A minibinder for the YggU-like protein of Apiospora

Target sequence: MATRTPLPALSLVRGKSNAPSSLHIRCHVKPGADKVREGILAVSDAAVELCVAAAPRNGESNKAVVQVLSHALQIPKMHLRIVRGLKSRDKTIELSSRLLQTTDEAKLQDAISAIRKRLKDESDP

Starting binder sequence: SVEELRREANRIFRRYPSLWIDRILLEHKVRAAKSEEEKRRLYEEALVPLREEAKKLKEEEEAAQ

This is the structural model for those sequences.
């Protein structure tokens, strides 16, 4: 009998046919932090853990999550959007396929590993 | 020097955000490198195709104006 593996913190969403993949980043949002302490707390197998000041149901929380990831990955915010969990602690952020334009599957998998390491490095200097 | 090569690569990456995968992969390798000579080799090898791609992207920008 097969068991279901939990979704990883980072997963590719394959485009149709020749369309490029996008990346989903699963985040668990911890509210109530001071504004100056907003950031990545940890990266687990299942989620990127973030702290933000605003409650998760608040639009400010959503903006803060995108801003934290934009800084960590050094990309404009326009390449990140929340695709699930707009009012939830469990949010899924999509990294635009425009940044992942390669047909080399091995290169793409290497990039995902590098992205994970980059997020983990941002969580604790 | 490694620093000169790094600055050149970063100028290309800042100019052309579409090279983001290449930036992430290079930075990952450099962070794992165990010597300054390995870092130099990584940048030297990466800059050859990066310069070529930057030239293509510049030509595309000029054609679009």
């Amino acid at each position: 009998m097969a068991t279901r593996t939990p979704l990883p913190a980072l997963s590719l969403v394959r485009g149709k046919s020749n369309a490029p993949s996008s990346l989903h980043i699963r985040c668990h949002v911890k509210p109530g932090a001071d504004k100056v302490r907003e950031g990545i707390l940890a990266v687990s197998d299942a989620a990127v853990e973030l702290c933000v000041a605003a409650a998760p149901r608040n639009g400010e929380s959503n903006k803060a999550v995108v801003q934290v990831l934009s800084h960590a990955l050094q990309i404009p915010k326009m390449h990140l959007r929340i695709v699930r969990g707009l009012k939830s602690r469990d949010k899924t952020i999509e990294l635009s396929s425009r940044l992942l334009q390669t047909t080399d599957e091995a290169k793409l998998q290497d990039a995902i590993s590098a992205i994970r390491k980059r997020l983990k490095d941002e969580s604790d200097p | 020097s490694v620093e000169e090569l790094r600055r050149e690569a970063n100028r290309i990456f800042r100019r052309y955000p579409s090279l983001w995968i290449d930036r992430i992969l290079l930075e990952h390798k450099v962070r794992a490198a165990k010597s300054e000579e390995e870092k130099r080799r990584l940048y030297e090898e990466a800059l050859v195709p990066l310069r070529e791609e930057a030239k293509k992207l510049k030509e595309e920008e000029e054609a679009a104006q």

Nothing was measured in a laboratory; every structure and effect below is a computational prediction.

Step 1. Leu25Lys/His28Glu was made in the starting binder, the first template. In its second helix, Leu25 had rested against target Lys107, Asp110 and Ala111, and His28 against target Ala114 and Lys117. Relative to the template, the variant was predicted to bind far worse. It could not be placed reliably on the target, perhaps because two charged side chains were poor covers for a helical surface built around alanines.

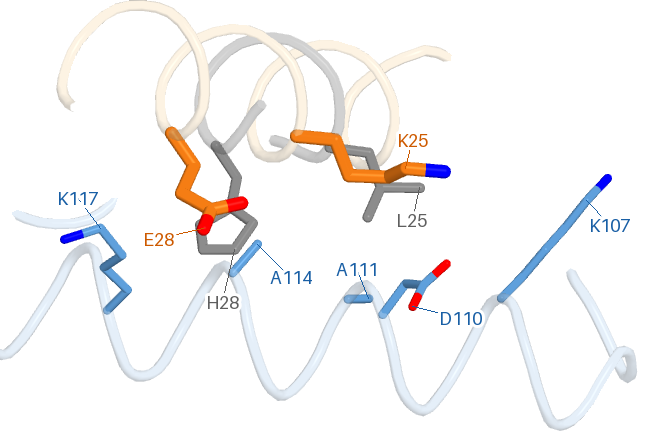
Leu25Lys/His28Glu, with old side chains in gray, new ones in orange, and target Lys107, Asp110, Ala111, Ala114 and Lys117 in blue. Dashes in these pictures mark polar contacts in a single prediction; the description keeps to bonds found in a majority of the models.

Step 2. Asn10Leu/Arg14Asn changed two residues of the binder's first helix, neither in steady contact with the target. The prediction flagged a possible gain in affinity, and the variant became the template. The new residues made no lasting contact either, so the contacts did not explain the gain.

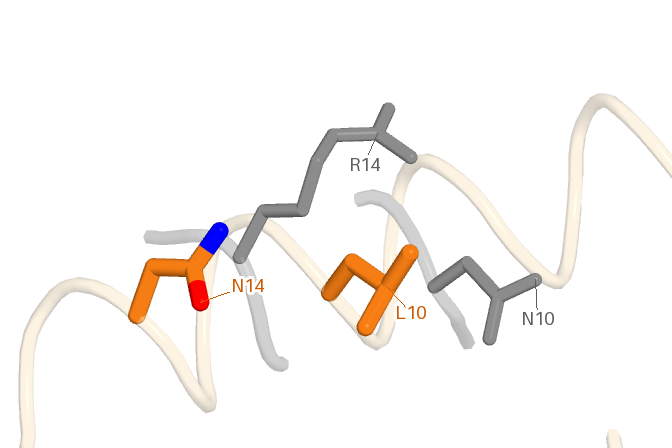
Asn10Leu/Arg14Asn, with no target residue near enough to be drawn.

Step 3. Ser18Gln/His28Met replaced a serine lying against target Gln101 and the histidine over target Ala114 and Lys117. Introduced into the template, the pair produced a loss in predicted binding and was dropped. Binder Gln18 only grazed target Arg98 and Gln101, and Met28 kept target Ala114 but not Lys117, although binder Ile24 gained a contact with target Arg118. Looser packing at either mutated site may have been responsible.

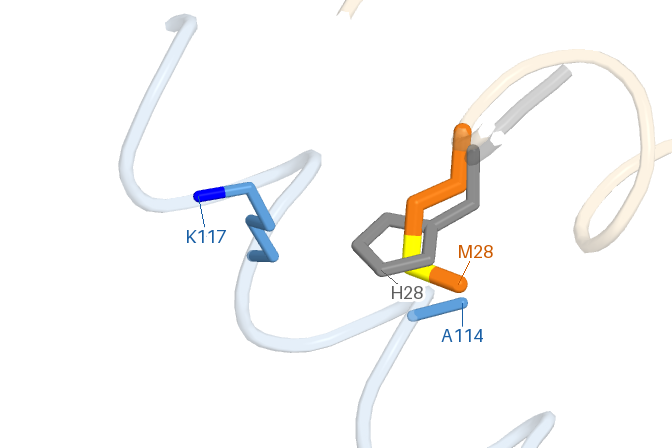
His28Met beside target Ala114 and Lys117.

Step 4. Asp22Phe/Arg31Glu altered two salt-bridging residues. Binder Asp22 had paired with target Lys107, and binder Arg31 with target Asp121, while lying near the like charge of target Arg118. When the mutations entered the template, computed binding declined steeply. No dependable bound arrangement emerged. Phenylalanine cannot form a salt bridge, and glutamate would be expected to repel the target aspartate, so either mutation could have contributed.

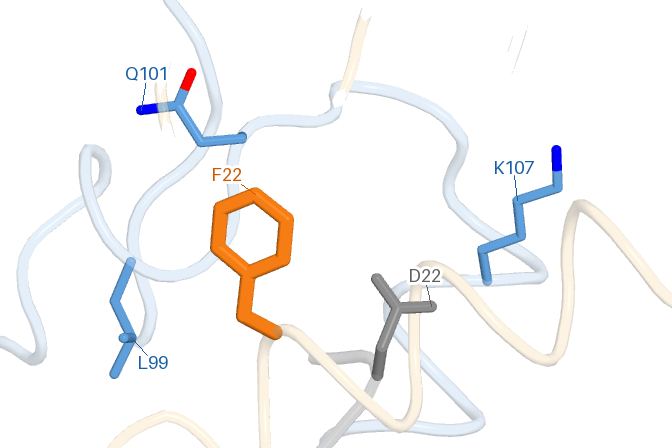
Asp22Phe with target Leu99, Gln101 and Lys107.

Step 5. Ile21Tyr/Glu27Gln exchanged an isoleucine nestled among target Leu100, Thr102, Lys107 and Ala111, and a glutamate paired with target Arg118. With these mutations in the binder, predicted affinity fell sharply. The binder's position became uncertain. The tyrosine ring may have been too large for the isoleucine's niche, while glutamine kept the glutamate's shape but lacked its charge.

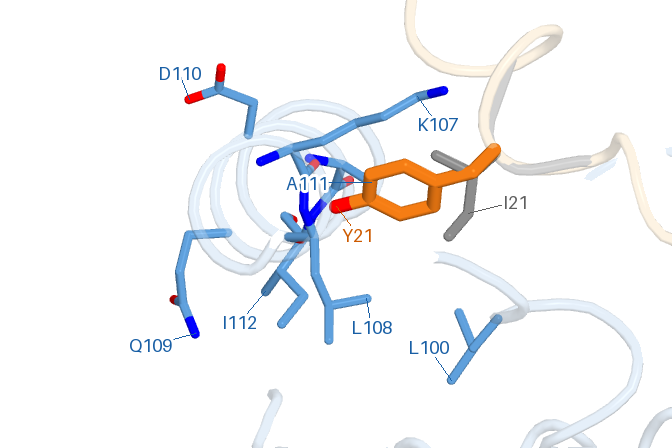
Ile21Tyr, laid onto the template's pose, with target Leu100, Lys107, Leu108 and Ala111 among the residues drawn.

Step 6. Pro17Val/Leu25Lys changed a proline that brushed target Arg98 and Leu99, and the leucine on target Lys107, Asp110 and Ala111. Compared with the template, this variant was expected to bind much more weakly. No well-defined complex was obtained. Leu25Lys was shared with step 1, which suggested a cost for placing a positive charge beside target Lys107, although the mutation was not tested alone.

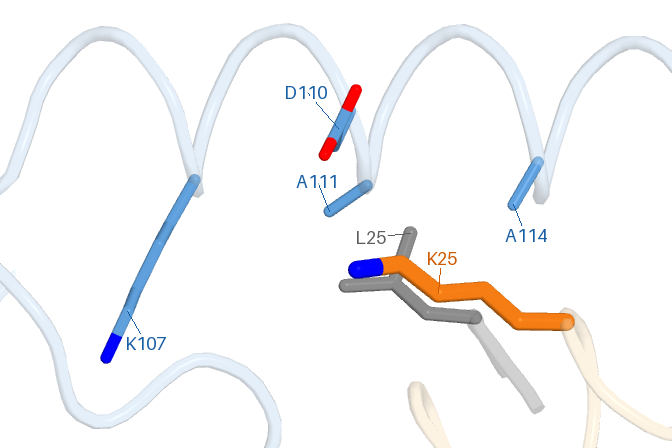
Leu25Lys facing target Lys107, Asp110, Ala111 and Ala114.

Step 7. Ser18Ala/Arg23Lys/Leu25His/His28Arg ran along the binder's second helix. Ser18 had touched target Gln101, Arg23 had hydrogen-bonded to the backbone of target Gln74, and Leu25 and His28 had covered the target helix from Lys107 to Lys117. The prediction flagged a large possible loss of affinity. The new contacts could not be assigned. A polar ring at position 25 and a long, charged chain at 28 plausibly suited the target's alanines poorly, but the four effects could not be separated.

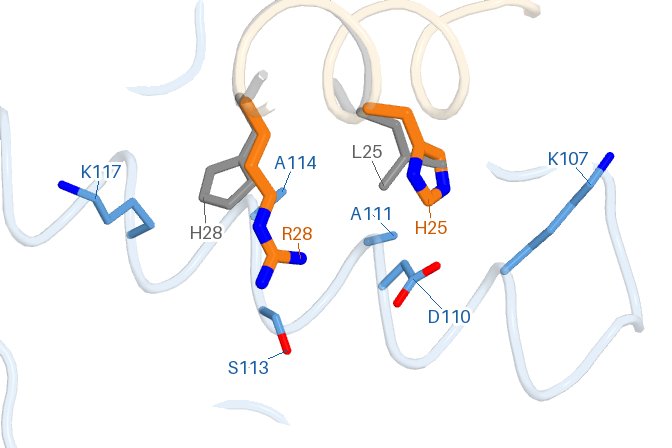
Leu25His/His28Arg along target Lys107, Asp110, Ala111, Ser113, Ala114 and Lys117.

Step 8. Glu27Arg/Arg31Leu replaced the binder's salt-bridge partners for target Arg118 and Asp121, respectively. In the template, the pair produced a heavy loss in modelled binding. The variant had no trustworthy placement. A likely reason was the loss of charge complementarity, since an arginine would now face an arginine and the target aspartate would be left unpaired.

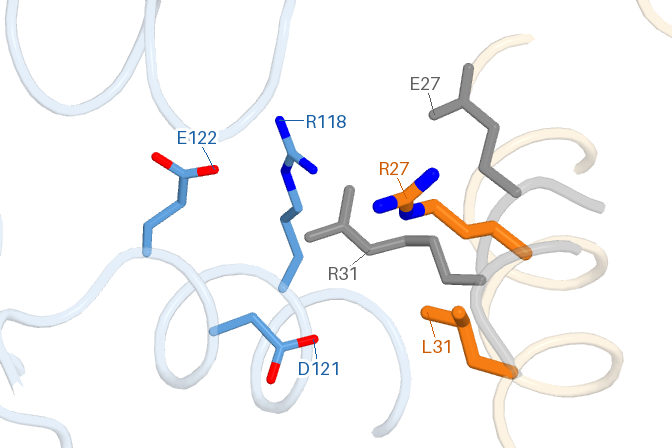
Glu27Arg/Arg31Leu opposite target Arg118, Asp121 and Glu122.

Step 9. Arg23Phe/Glu53Gln changed the arginine bonded to the backbone of target Gln74, and a third-helix glutamate with no regular target contact. When both were introduced, predicted binding held about steady, and the template was kept. Binder Phe23 lay against target Gln74, while Gln53 stayed out of the interface. Binder Asn14, Pro17 and Ile24 gained contacts with target Pro76, His79 and Ala111, respectively. The hydrogen bond thus appeared dispensable, or was offset by the added packing.

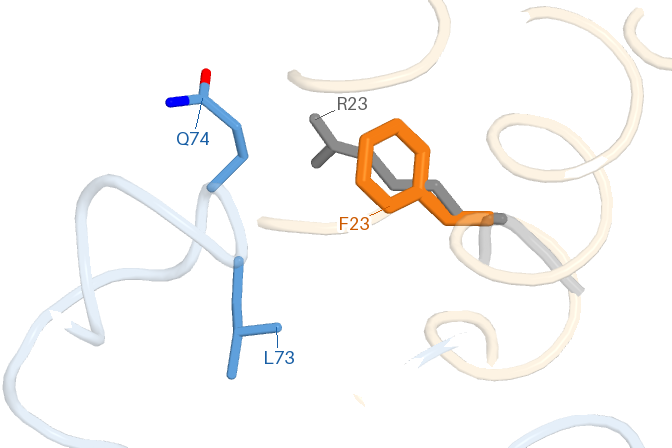
Arg23Phe next to target Leu73 and Gln74.

Step 10. Pro17Val/Asp22Glu/Leu25Asp/Arg31His altered the proline near target Arg98 and Leu99, the leucine over target Lys107, Asp110 and Ala111, and the salt-bridge partners of target Lys107 and Asp121. Once these were in the binder, computed affinity dropped greatly. The complex was too uncertain to read. Among several possible causes, binder Asp25 would have brought a negative charge close to target Asp110 while removing nonpolar cover.

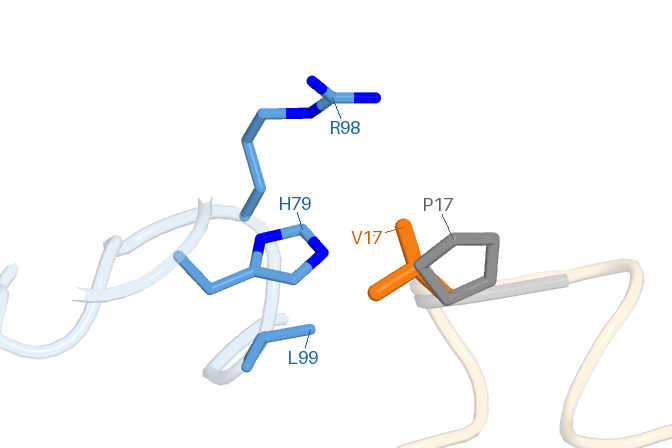
Pro17Val, superimposed on the template's pose, with target His79, Arg98 and Leu99.

Step 11. Arg23Val/Leu25Gly shortened the residue bonded to the backbone of target Gln74 and removed the side chain lying on target Lys107, Asp110 and Ala111. Relative to the template, predicted binding was far worse. Neither new residue kept a steady contact, while binder Phe13 came to rest on target Ile75, Pro76 and Leu99. Since the arginine had been replaceable in step 9, suspicion fell mainly on glycine, which offers little packing surface and tends to destabilize helices.

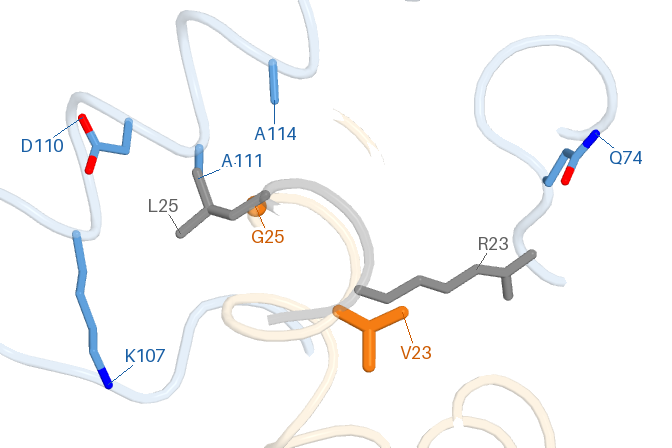
Arg23Val/Leu25Gly with target Gln74, Lys107, Asp110, Ala111 and Ala114.

Step 12. Pro17Asp/Trp20Val/Arg23Asn/His28Val included the tryptophan seated among target Ile75, Leu95, Leu99, Leu100 and Ile115. The proline had skimmed target Arg98 and Leu99, the arginine had bonded to target Gln74, and the histidine had met target Ala114 and Lys117. The calculation pointed to a severe loss of affinity. No credible binding geometry remained. Valine was probably too small to span the hydrophobic patch, though the other mutations may have shared the blame.

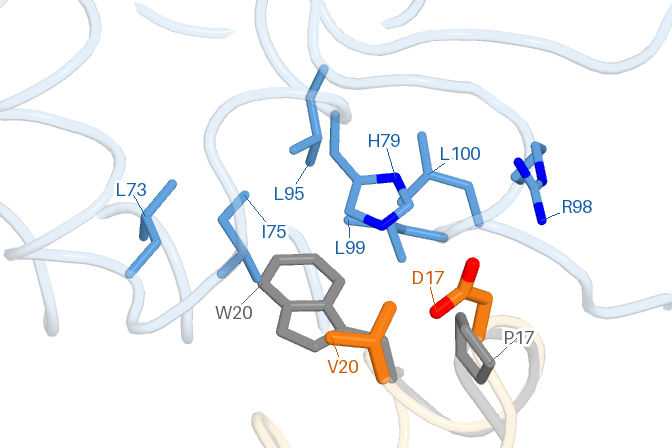
Pro17Asp/Trp20Val, laid onto the template's pose, near target Ile75, His79, Leu95, Arg98, Leu99 and Leu100.

Step 13. Trp20Phe/Asp22Asn put a smaller aromatic ring on that same hydrophobic patch and neutralized the aspartate paired with target Lys107. Introduced into the template, the pair produced a gain in predicted binding and was carried forward. Binder Phe20 touched target Ile75, Leu99 and Ile115, and Asn22 hydrogen-bonded to target Lys107. Binder Ile24 added contacts with target Ala111 and Ile115, and binder Arg23 with target Gln74. The helix may have settled more snugly, but neither mutation could be credited alone.

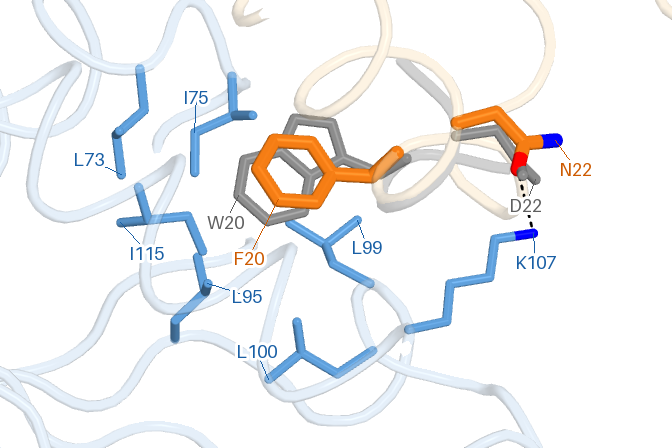
Trp20Phe/Asp22Asn among target Ile75, Leu95, Leu99, Leu100, Lys107 and Ile115.

Step 14. Phe20Arg/Ile21Gln/Ile24Pro/Glu27Asp changed three nonpolar residues and the partner of target Arg118. Binder Phe20 had contacted target Ile75, Leu99 and Ile115; Ile21, target Leu100, Thr102, Lys107 and Ala111; and Ile24, target Ala111, Ala114, Ile115 and Arg118. When the set was introduced, modelled binding declined drastically. The variant found no convincing seat on the target. Polar groups on a hydrophobic surface and a proline within a helix were both plausible causes.

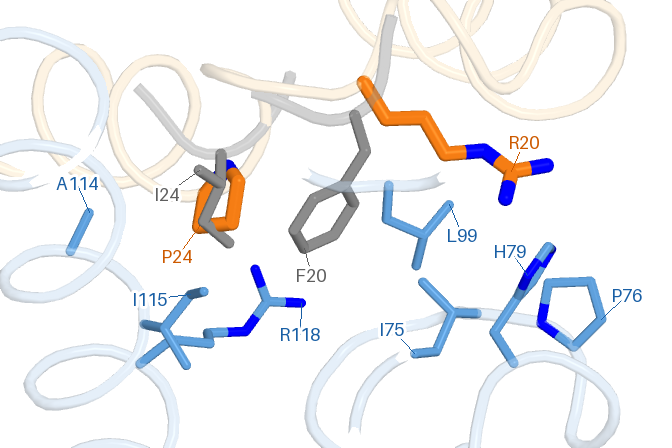
Phe20Arg/Ile24Pro, overlaid on the template's pose, with target Ile75, Leu99, Ala114, Ile115 and Arg118.

Step 15. Phe20Met/Ile24Phe/Leu25Tyr/His28Asn replaced the ring on target Ile75, Leu99 and Ile115, and three residues lining the target helix between Lys107 and Arg118. With this set in the binder, expected affinity fell a long way. Binder Met20 lost target Ile115, Phe24 lost target Arg118, and Tyr25 merely brushed target Asp110. Binder Asn28 touched target Ala114 and bonded to the backbone of target Asp110. Although new contacts formed at the edges, binder Ile21 also parted from target Ala111, suggesting that the larger rings had propped the helices apart.

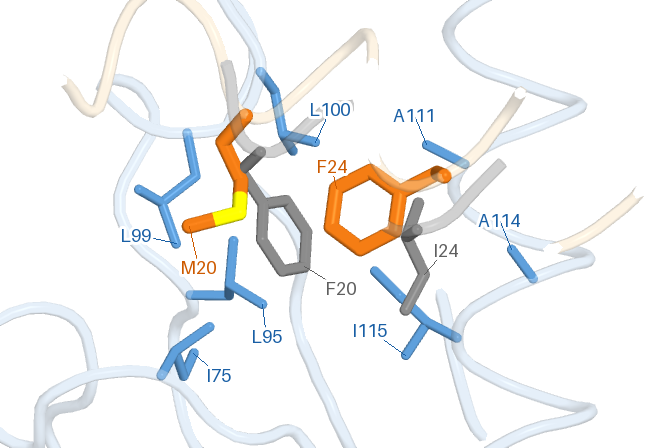
Phe20Met/Ile24Phe against target Ile75, Leu99, Ala111, Ala114 and Ile115.

Step 16. Leu25Trp/His28Trp substituted tryptophans for the leucine on target Lys107, Asp110 and Ala111 and the histidine on target Ala114 and Lys117. The prediction flagged a major possible loss of affinity. How the variant would sit was left unresolved. The helices probably approached too closely over these alanines to admit two such bulky rings.

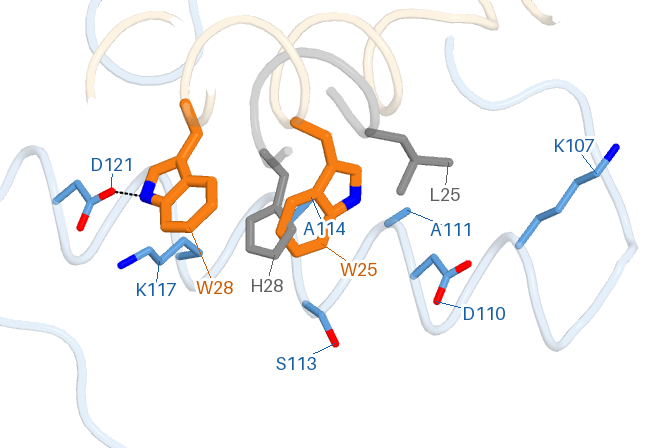
Leu25Trp/His28Trp over target Lys107, Asp110, Ala111, Ala114 and Lys117.

Step 17. Phe13Ala/Phe20Trp/Arg23Tyr/Glu27Asp spanned two binder helices. Phe13 had no steady contact, and Phe20 lay on target Ile75, Leu99 and Ile115. Binder Arg23 had bonded to the backbone of target Leu73 and Gln74 near target Arg118, the partner of binder Glu27. In the template, the set produced a gain in computed binding, and the variant became the new template. Binder Trp20 kept the phenylalanine's partners, Asp27 kept the salt bridge, and Tyr23 lightly touched target Arg118. Binder Leu10 now met target Gln74, and Asn14 bonded to that residue's backbone and leaned on target Pro76, while binder Ile24 lost target Ala111 and Ile115. Relief of repulsion between the arginines and a closer first helix may both have helped, but no mutation was isolated.

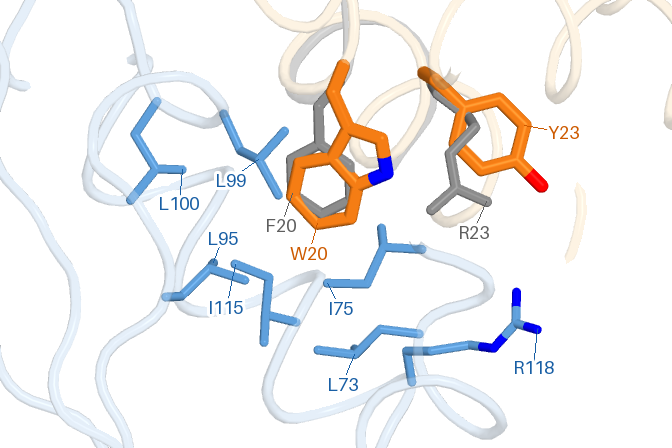
Phe20Trp/Arg23Tyr with target Leu73, Ile75, Leu99, Ile115 and Arg118.

Step 18. Leu10Ile/Ile21Asn changed the leucine on target Gln74 and the isoleucine among target Leu100, Thr102, Lys107 and Ala111, whose backbone also hydrogen-bonded to that of target Leu99. When the pair entered the template, predicted binding declined sharply. Binder Ile10 still touched target Gln74, but Asn21 made only glancing contacts and lost the backbone bond, and binder Arg6 came near the like charge of target Arg118. Lost nonpolar packing at position 21 seemed the likeliest cause.

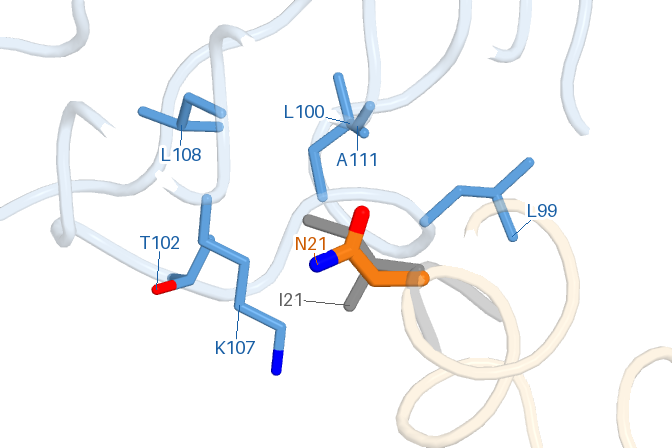
Ile21Asn amid target Leu99, Leu100, Thr102, Lys107, Leu108 and Ala111.

The best design overall was that of step 17, which built on steps 2 and 13. It differed from the start by Asn10Leu/Phe13Ala/Arg14Asn/Asp22Asn/Arg23Tyr/Glu27Asp, position 20 having returned to tryptophan. It was predicted to bind far better than the start, with a confidently modelled interface.

Final binder sequence: SVEELRREALRIANRYPSLWINYILLDHKVRAAKSEEEKRRLYEEALVPLREEAKKLKEEEEAAQ

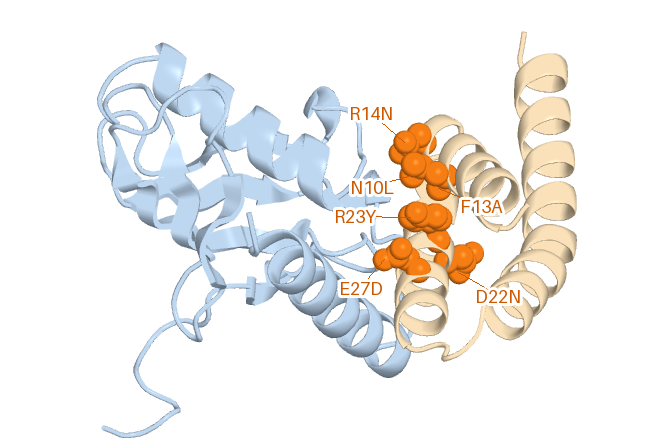
The whole final complex, with the target in pale blue, the binder in pale orange and the side chains that differ from the start as orange spheres.

The predictions favored an interface carried by the binder's second helix, although mutations always came in groups and each positional preference remained an inference. At its center were an aromatic residue at 20, tryptophan or phenylalanine, for target Ile75, Leu99 and Ile115, and an isoleucine at 21 between the target's Leu100 loop and the following helix. Binder Ile24, Leu25 and His28 covered that helix around target Ala111 and Ala114 with moderately sized side chains. Every variant that changed position 21, 24, 25 or 28 was predicted to bind worse.

Around this center, the predictions favored a hydrogen-bonding partner such as asparagine at 22 for target Lys107, an acidic residue at 27 for target Arg118, and arginine at 31 for target Asp121 and Glu122. Position 23 accepted aromatic rings, while binder Leu10, Asn14 and Pro17 lined the rim near target Gln74, Pro76 and His79. The predictions disfavored variants that put charges, large polar rings, glycine or proline in place of the central aliphatic residues, gave up the aromatic ring at 20, or removed or reversed the charges at 27 and 31.